The target is a bacterial transcriptional regulator.

Target sequence: MEAVSHRDRALEVARQCGIARGRDFDAAGVTRATVKRLCDQGVLQQIGRGLYKLADAPVDSGTSLAEAARIQPRGVICLLSALQFHELTTQTPHMVWMMLGQKDWAPVNASVALKIVRASGEALTAGVETHMIDGVPVPITDPAKTVADCFKHRNKIGIDVAVEALRDFMKIRSRRDLNQIYRYAQLDRVQSVMRPYLEAIV

Starting nanobody, numbered sequentially along the chain: QVQLVESGGGLVQAGGSLRLSCAASRSNFDDYLIGWYRQAPGKQRELVADILSKGTANYADSVKGRFTIARDNAKNTAYLQMNSLKPEDTAVYYCNALNIFDPSENLWGQGTQVTVSS

The predicted pose of the binder on its target:
Amino acid sequence: MEAVSHRDRALEVARQCGIARGRDFDAAGVTRATVKRLCDQGVLQQIGRGLYKLADAPVDSGTSLAEAARIQPRGVICLLSALQFHELTTQTPHMVWMMLGQKDWAPVNASVALKIVRASGEALTAGVETHMIDGVPVPITDPAKTVADCFKHRNKIGIDVAVEALRDFMKIRSRRDLNQIYRYAQLDRVQSVMRPYLEAIV
Amino acid sequence: QVQLVESGGGLVQAGGSLRLSCAASRSNFDDYLIGWYRQAPGKQRELVADILSKGTANYADSVKGRFTIARDNAKNTAYLQMNSLKPEDTAVYYCNALNIFDPSENLWGQGTQVTVSS
């Protein structure tokens, strides 16, 4: 065993986790005083209550999704953020759109700006994929569920955004994709709203 | 009920051509994604080509440039023009109609044999 400093140990924890929690440092034998000192020195950045990352870690849209998933692991990336992830929009979201259960705690004062929508039952759980982003498991709605949800929430994100997403989704069509979007449109009760746009596209 | 009837299969020499037809009876034909699939002995059924009601078509890489799918919505008929046929094109060819607005409605023809001899 080589001897390593508390600083070196803390950096390795943050590197391996992407976003480290206080308990991850505890498990590695890194004191809270060391973590605070590294934050004061600008080596670590606190991004939420008990959440830390390397201050010099690259920043991109995937990094924001990973930070959001660490802050609230029960949240599902949805709507405009999922559209961007799946390349189904020309829009650039300025917040991370996250779907939560009715009783799930909504983070406040998070370093990543979150836009919360609420869902329950199958509306929350259907069509969820897990993607590994910066070492973080990130739940994201699949392309078909994302498009259906955009029609459901068209008053928040705009009907033009939803229609663009449907058009782009249909360009990459497969038999499975057609079955999936039909199913999720029924679940979200948007079949009637979607049908005239789908007729125009096909 | 919608029924699909294929025709136009047969035996042809390599380099030859065949035209398959798929006729649909009493249907809202425009609602369907129409496709041709093929299955060679011992192989899985594979998509050859499909076409939406407004004419947007997709092709398997193995047939691009040689096969052309078309549809005549007024006649409730789709066609597969197969040119420059190769022995590896030998298979049973199936017409498929998938209702875009209710994908539980997924209809298959009986198939037509295409045999390409060298």
């Amino acid at each position: 065993m080589e001897a390593v400093s508390h600083r070196d140990r803390a950096l390795e924890v943050a590197r391996q986790c992407g976003i480290a929690r206080g308990r991850d440092f505890d498990a590695a034998g890194v004191t809270r005083a060391t973590v605070k000192r590294l934050c004061d020195q600008g080596v670590l950045q606190q991004i939420g209550r008990g959440l830390y990352k390397l201050a010099d870690a690259p920043v991109d849209s995937g990094t924001s999704l990973a930070e959001a998933a660490r802050i609230q692991p029960r949240g599902v990336i949805c709507l405009l953020s999922a559209l961007q992830f799946h390349e189904l929009t020309t829009q650039t979201p300025h917040m991370v759109w996250m779907m939560l259960g009715q009783k799930d705690w909504a983070p406040v004062n998070a370093s990543v700006a979150l836009k919360i929508v609420r869902a329950s039952g199958e509306a929350l759980t259907a069509g969820v994929e897990t993607h590994m982003i910066d070492g973080v498991p990130v739940p994201i709605t699949d392309p078909a569920k994302t498009v259906a949800d955009c029609f459901k929430h068209r008053n928040k994100i705009g009907i033009d955004v939803a229609v663009e997403a449907l058009r782009d989704f249909m360009k990459i069509r497969s038999r499975r994709d057609l079955n999936q979007i039909y199913r999720y449109a029924q679940l979200d009760r948007v079949q009637s709203v979607m049908r005239p746009y789908l007729e125009a596209i096909v | 009920q919608v029924q699909l009837v294929e025709s136009g299969g047969g035996l042809v020499q390599a380099g030859g051509s065949l035209r398959l037809s798929c006729a649909a009876s009493r249907s809202n034909f425009d609602d369907y994604l129409i496709g041709w699939y093929r299955q060679a002995p011992g192989k899985q059924r594979e998509l050859v080509a499909d076409i939406l009601s407004k004419g947007t078509a997709n092709y398997a890489d193995s047939v691009k440039g040689r096969f052309t799918i078309a549809r005549d919505n007024a006649k409730n008929t789709a066609y597969l023009q197969m040119n420059s046929l190769k022995p590896e094109d030998t298979a049973v060819y199936y017409c498929n109609a998938l209702n875009i607005f209710d994908p539980s409605e997924n209809l298959w023809g009986q198939g037509t044999q295409v045999t390409v001899s060298s």

All structures and binding effects described here are computed predictions, and none has been measured by experiment.

## Trial 1: positions 52, 98 and 104

The binder receives aspartate in place of Leu52, valine in place of Leu98 and proline in place of Ser104. Leu52, in CDR2, rests against the target's Arg173 and Val202. In CDR3, Leu98 meets the target's Leu178, while Ser104 has no steady partner.

Interaction with the target is predicted to be strongly disfavoured, and the starting sequence remains the working design. No reliable pose emerges. Charging one nonpolar contact and shortening another may both be costly.

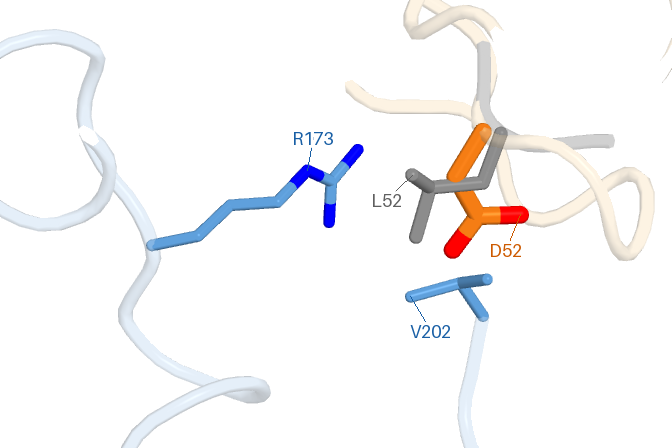
Aspartate in place of Leu52, overlaid on the earlier pose near target Arg173 and Val202, with the old side chain gray, the new one orange and target residues blue. Only one of the repeated predictions is pictured each time, with dashes for its possible hydrogen bonds; the text goes by what most predictions agree on, which may be fewer bonds.

## Trial 2: positions 56 and 100

This trial puts asparagine in place of Thr56 and valine in place of Ile100. Thr56, in CDR2, only grazes the target's Arg173; Ile100, in CDR3, lies against its Leu198.

The variant is predicted to associate more readily and becomes the working design. Asn56 hydrogen-bonds to Arg173 through both backbone and side chain, and Val100 touches the target's Val202 as well as Leu198. Together these gains plausibly outweigh the lost hydrogen bonds from binder Tyr37 and Asn96 to target Arg175.

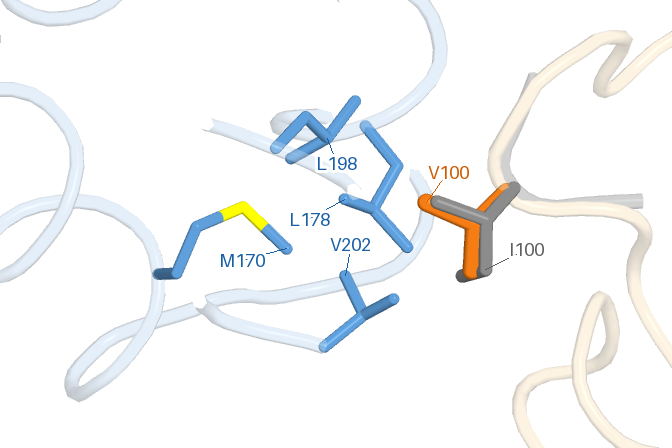
Valine in place of Ile100, with target Met170, Leu178, Leu198 and Val202.

## Trial 3: positions 33 and 98

The substitutions are tryptophan in place of Leu33, a CDR1 residue touching the target's Arg173, and arginine in place of Leu98, which lies against its Arg175 and Leu178.

We would expect binding far weaker than the working design's, and neither is kept. The variant finds no dependable pose. Tryptophan may be too bulky, and arginine would bring positive charge beside Arg175.

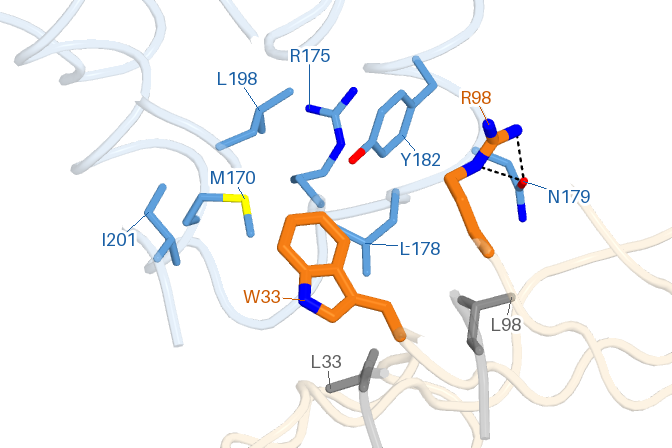
Tryptophan in place of Leu33 and arginine in place of Leu98, near target Met170, Arg175 and Leu178.

## Trial 4: positions 30 and 31

CDR1 takes arginine in place of Asp30 and phenylalanine in place of Asp31. Neither aspartate has a steady target contact.

Together they improve the predicted affinity, and both join the working design. Arg30 just brushes the target's Val202, and Phe31 has no settled partner, although binder Leu52 now reaches target Met170. These contacts explain little, but removing two negative charges near the target's Glu199 may help.

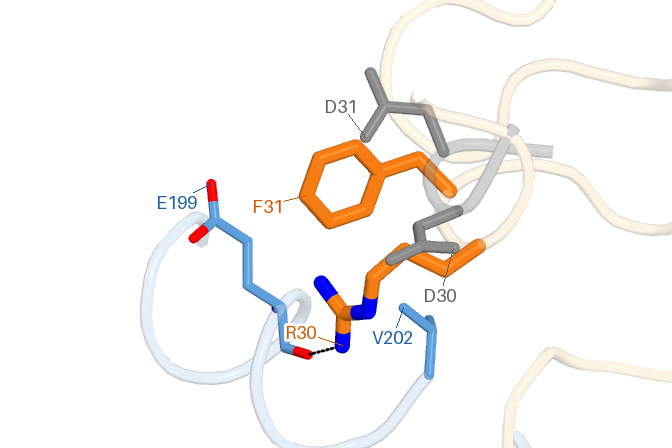
Arginine in place of Asp30 and phenylalanine in place of Asp31, with target Glu199 and Val202.

## Trial 5: positions 52 and 103

Here the binder carries valine in place of Leu52 and phenylalanine in place of Pro103. Leu52 touches the target's Met170 and Arg173, and Pro103, in CDR3, its Asn179 and Tyr182.

Modelled against the target, the variant shows a large loss in affinity and is set aside. Phe103 adds contact with target Leu178, but binder Leu98 loses it. Val52 no longer reaches Met170, and binder Asn56 loses a hydrogen bond to Arg173. The ring may be displacing a useful neighbour.

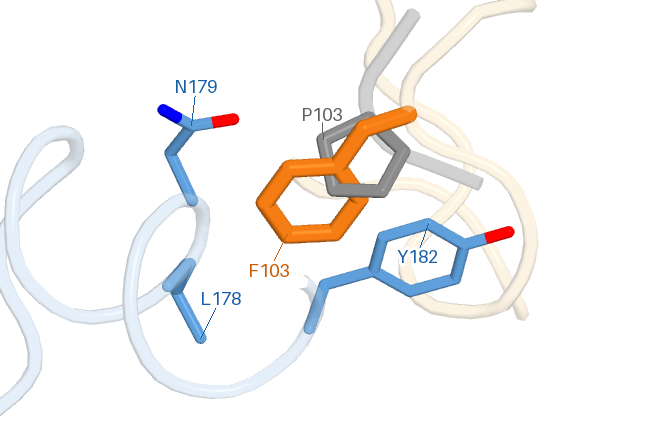
Phenylalanine in place of Pro103, with target Leu178, Asn179 and Tyr182.

## Trial 6: positions 56 and 98

The variant has isoleucine in place of Asn56 and aspartate in place of Leu98. Asn56 touches the target's Lys171 and hydrogen-bonds to its Arg173; Leu98 contacts its Arg175 and Leu178.

Interaction is predicted to be heavily disfavoured, so the working design stands. Asp98 forms a salt bridge with Arg175 but leaves Leu178, and Ile56 only skims the surface. The new charge pair apparently cannot repay the lost packing and hydrogen bonds.

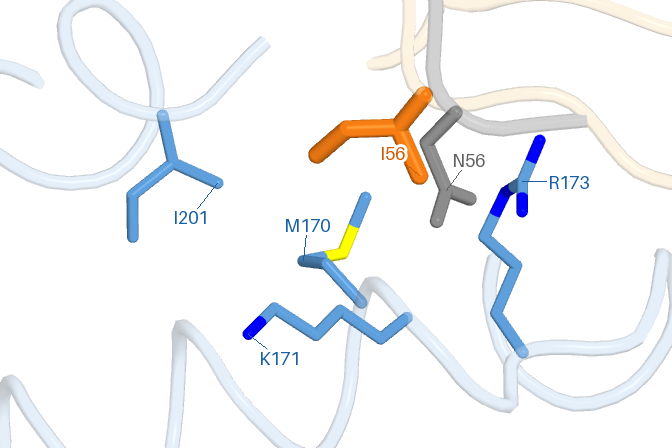
Isoleucine in place of Asn56, with target Met170, Lys171, Arg173 and Ile201.

## Trial 7: positions 33 and 102

This trial puts isoleucine in place of Leu33, which now lies against the target's Leu178, and asparagine in place of Asp102, a CDR3 residue grazing its Tyr182.

The variant is predicted to associate much less readily and is dropped. Both new residues keep the old contacts, yet binder Asn56 loses its hydrogen bonds to target Arg173, and binder Lys54 its bond to the backbone of target Ala200. Branching closer to the backbone at position 33 may shift the neighbouring CDR2.

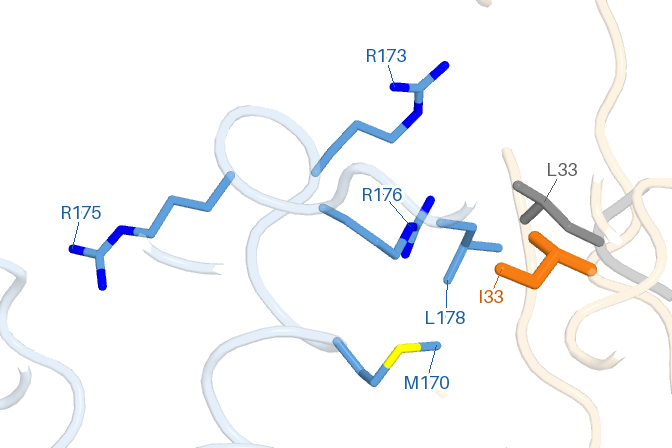
Isoleucine in place of Leu33, with target Met170, Arg173, Arg175 and Leu178.

## Trial 8: positions 33, 52 and 58

The substitutions are isoleucine in place of Leu33, tyrosine in place of Leu52 and serine in place of Asn58. The leucines cover the target's Leu178, Met170 and Arg173, while Asn58, in CDR2, hydrogen-bonds to the Arg173 backbone.

We would expect much weaker binding, and the working design is unchanged. Ile33 keeps Leu178, but Tyr52 touches only Met170, Ser58 has no steady partner, and binder Asn56 loses a bond to Arg173. A looser hold on that arginine is the likely cost.

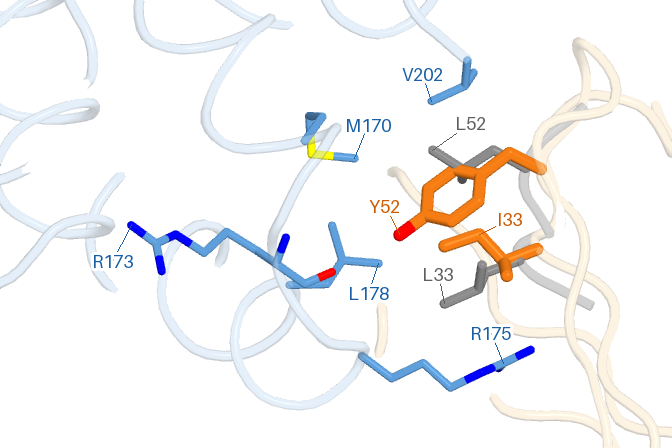
Tyrosine in place of Leu52 and isoleucine in place of Leu33, with target Met170, Arg173 and Leu178.

## Trial 9: positions 97 and 103

CDR3 takes tyrosine in place of Ala97, which has no steady target contact, and serine in place of Pro103, which meets the target's Asn179 and Tyr182.

The pair compromises the predicted affinity and is not kept. Tyr97 finds no partner, and Ser103 retains only Asn179. Proline's ring may serve both to cover Tyr182 and to stiffen the loop.

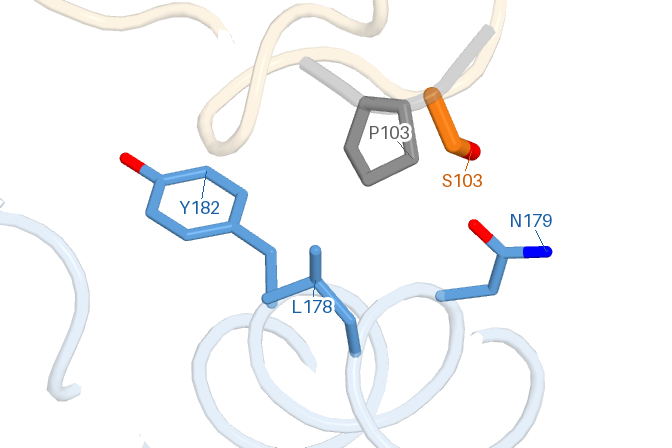
Serine in place of Pro103, with target Leu178, Asn179 and Tyr182.

## Trial 10: positions 33, 97 and 98

The binder receives aspartate in place of Leu33, glycine in place of Ala97 and tyrosine in place of Leu98. Both leucines touch the target's Leu178, and Leu98 also its Arg175; Ala97 has no regular partner.

The computed result is a large loss in affinity, and the variant is discarded. Asp33 forms a salt bridge with target Arg173, but binder Asp50 loses its own, so one bridge merely replaces another. Neither Asp33 nor Tyr98 covers Leu178, which probably adds to the loss.

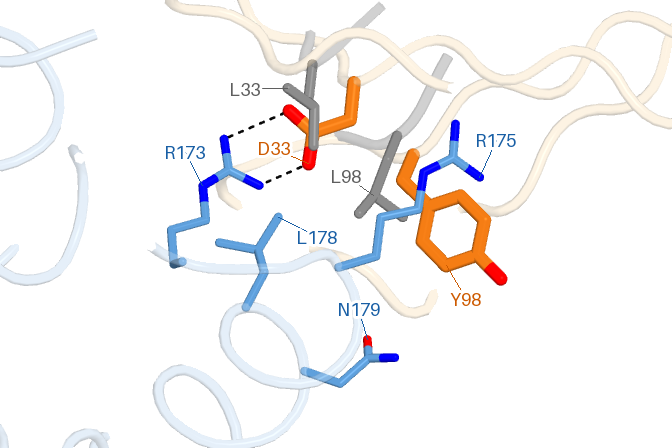
Aspartate in place of Leu33 and tyrosine in place of Leu98, with target Arg173, Arg175 and Leu178.

## Trial 11: positions 30, 34 and 56

This variant has valine in place of Arg30, proline in place of Ile34 and tyrosine in place of Asn56. Arg30 brushes the target's Val202, Ile34 in CDR1 has no steady contact, and Asn56 bonds to the target's Arg173.

Interaction is predicted to be strongly disfavoured, and nothing carries forward. With no trustworthy pose, the cause is uncertain. Proline could distort the binder's strand, and tyrosine may not fit where asparagine does.

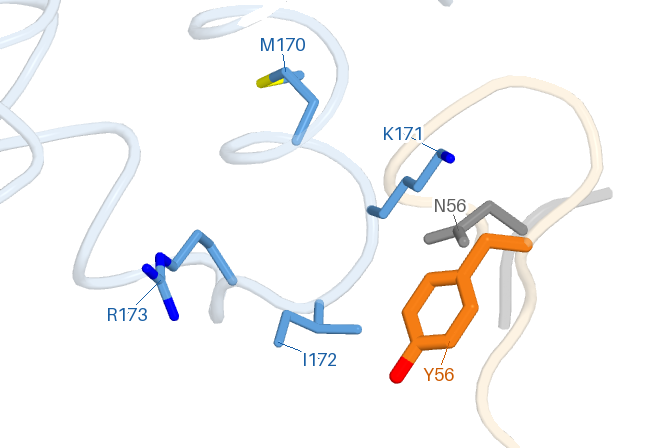
Tyrosine in place of Asn56, with target Met170, Lys171, Ile172 and Arg173.

## Trial 12: positions 56 and 101

The trial puts threonine in place of Asn56, a hydrogen-bonding partner of the target's Arg173, and leucine in place of Phe101, a CDR3 residue spanning its Arg195, Leu198, Glu199 and Val202.

The variant is predicted to associate about as readily as the working design, which is retained. Thr56 only grazes Arg173. Leu101 gives up Val202, while binder Phe31 settles against Glu199 and Val202. A loss in one place may offset a gain in the other.

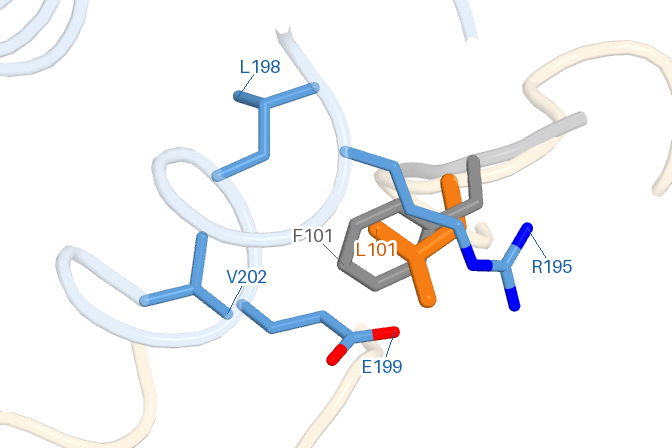
Leucine in place of Phe101, with target Arg195, Leu198, Glu199 and Val202.

## Trial 13: positions 31, 56 and 100

The substitutions are leucine in place of Phe31, histidine in place of Asn56 and lysine in place of Val100. Phe31 has no steady partner in the working design, Asn56 bonds to the target's Arg173, and Val100 touches its Leu198.

We would expect far weaker binding, and all three are dropped. No credible pose is found. A charged lysine against nonpolar Leu198 is one plausible cause.

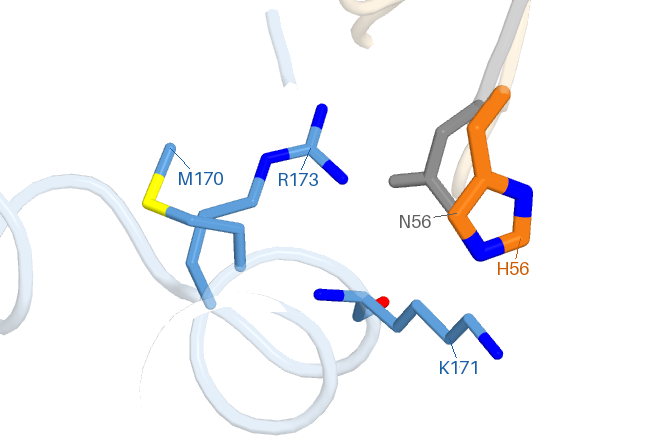
Histidine in place of Asn56, overlaid on the earlier pose near target Met170, Lys171 and Arg173.

## Trial 14: positions 34, 101 and 104

The binder takes methionine in place of Ile34, leucine in place of Phe101 and threonine in place of Ser104. Only Phe101 has steady contacts, with the target's Arg195, Leu198, Glu199 and Val202.

The combination improves the predicted affinity and becomes the working design. Met34 makes no steady contact, and Thr104 brushes target Tyr182. As in trial 12, Leu101 leaves Val202 while binder Phe31 gains Glu199 and Val202. Keeping Asn56 this time may explain the difference, though Met34 and Thr104 could contribute.

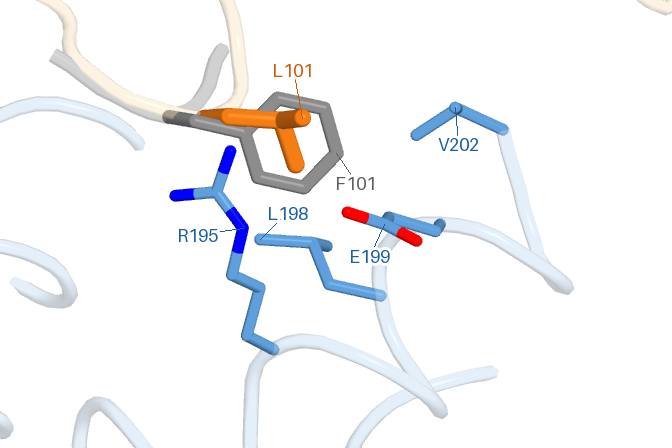
Leucine in place of Phe101, beside target Arg195, Leu198, Glu199 and Val202.

## Trial 15: positions 96 and 101

CDR3 receives tyrosine in place of Asn96, which again hydrogen-bonds to the target's Arg175, and serine in place of Leu101, which lies across its Arg195, Leu198 and Glu199.

The modelled variant shows a large loss in affinity and is set aside. Tyr96 leans on Arg175 without the hydrogen bond. Ser101 bonds to Glu199 but abandons the packing, and binder Phe31 loses target Val202. Serine is probably too small and polar for this patch.

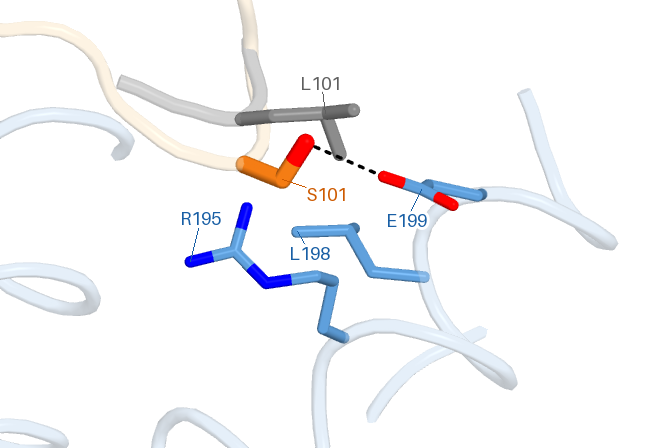
Serine in place of Leu101, with target Arg195, Leu198 and Glu199.

## Trial 16: positions 50, 56 and 100

The variant carries proline in place of Asp50, tyrosine in place of Asn56 and tryptophan in place of Val100. Asp50, in CDR2, forms a salt bridge with the target's Arg173, to which Asn56 also bonds. Val100 touches the target's Leu198 and Val202.

Interaction is predicted to be heavily disfavoured, and the working design stands. No reliable pose emerges. Proline cannot make the salt bridge, and tryptophan may overfill the space valine occupies.

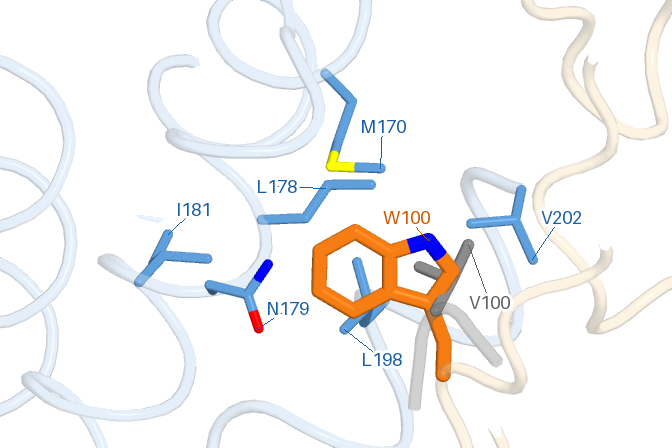
Tryptophan in place of Val100, overlaid on the earlier pose near target Met170, Leu178, Leu198 and Val202.

## Trial 17: positions 103 and 106

CDR3 takes aspartate in place of Pro103, which meets the target's Asn179 and Tyr182, and arginine in place of Asn106, which hydrogen-bonds to its Arg175.

The variant is predicted to associate far less readily and is not kept. Its pose is unresolved, but Arg106 could repel Arg175, and aspartate lacks proline's ring.

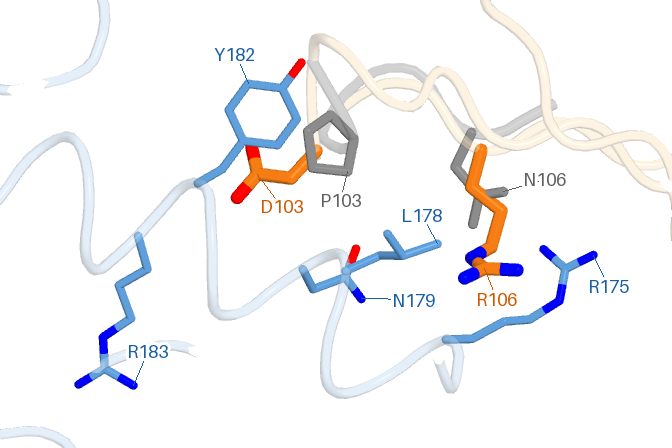
Aspartate in place of Pro103 and arginine in place of Asn106, with target Arg175, Asn179 and Tyr182.

## What the predictions favor

The best design comes from trial 14 and carries Arg30, Phe31, Met34, Asn56, Val100, Leu101 and Thr104. It is predicted to bind far better than the start, with moderate confidence in the modelled interface.

Final sequence: QVQLVESGGGLVQAGGSLRLSCAASRSNFRFYLMGWYRQAPGKQRELVADILSKGNANYADSVKGRFTIARDNAKNTAYLQMNSLKPEDTAVYYCNALNVLDPTENLWGQGTQVTVSS

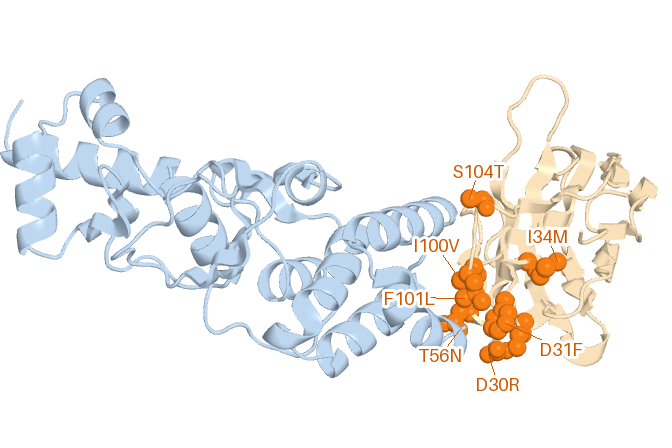
The whole final complex, with the target pale blue, the binder pale orange and side chains that differ from the start as orange spheres.

The predictions favor compact polar partners for two target arginines. Arg173 takes a salt bridge from binder Asp50 and hydrogen bonds from Asn56 and Asn58, with Leu52 alongside. Arg175 takes hydrogen bonds from binder Tyr37, Asn96 and Asn106.

The neighbouring surface favors medium-sized nonpolar side chains: binder Leu98 on target Leu178, Val100 and Leu101 around target Leu198, and Pro103 against target Tyr182. Near the target's C-terminal Glu199 to Val202, binder Phe31 supplies packing, while Arg30 and Lys54 bond to the backbone.

Since every trial combines substitutions, individual preferences remain inferences. The predictions argue against replacing the binder's Leu33, Leu52, Leu98 or Pro103, placing bulk or charge at its position 100, bringing positive charge toward target Arg175, and trading nonpolar packing for an isolated salt bridge or hydrogen bond.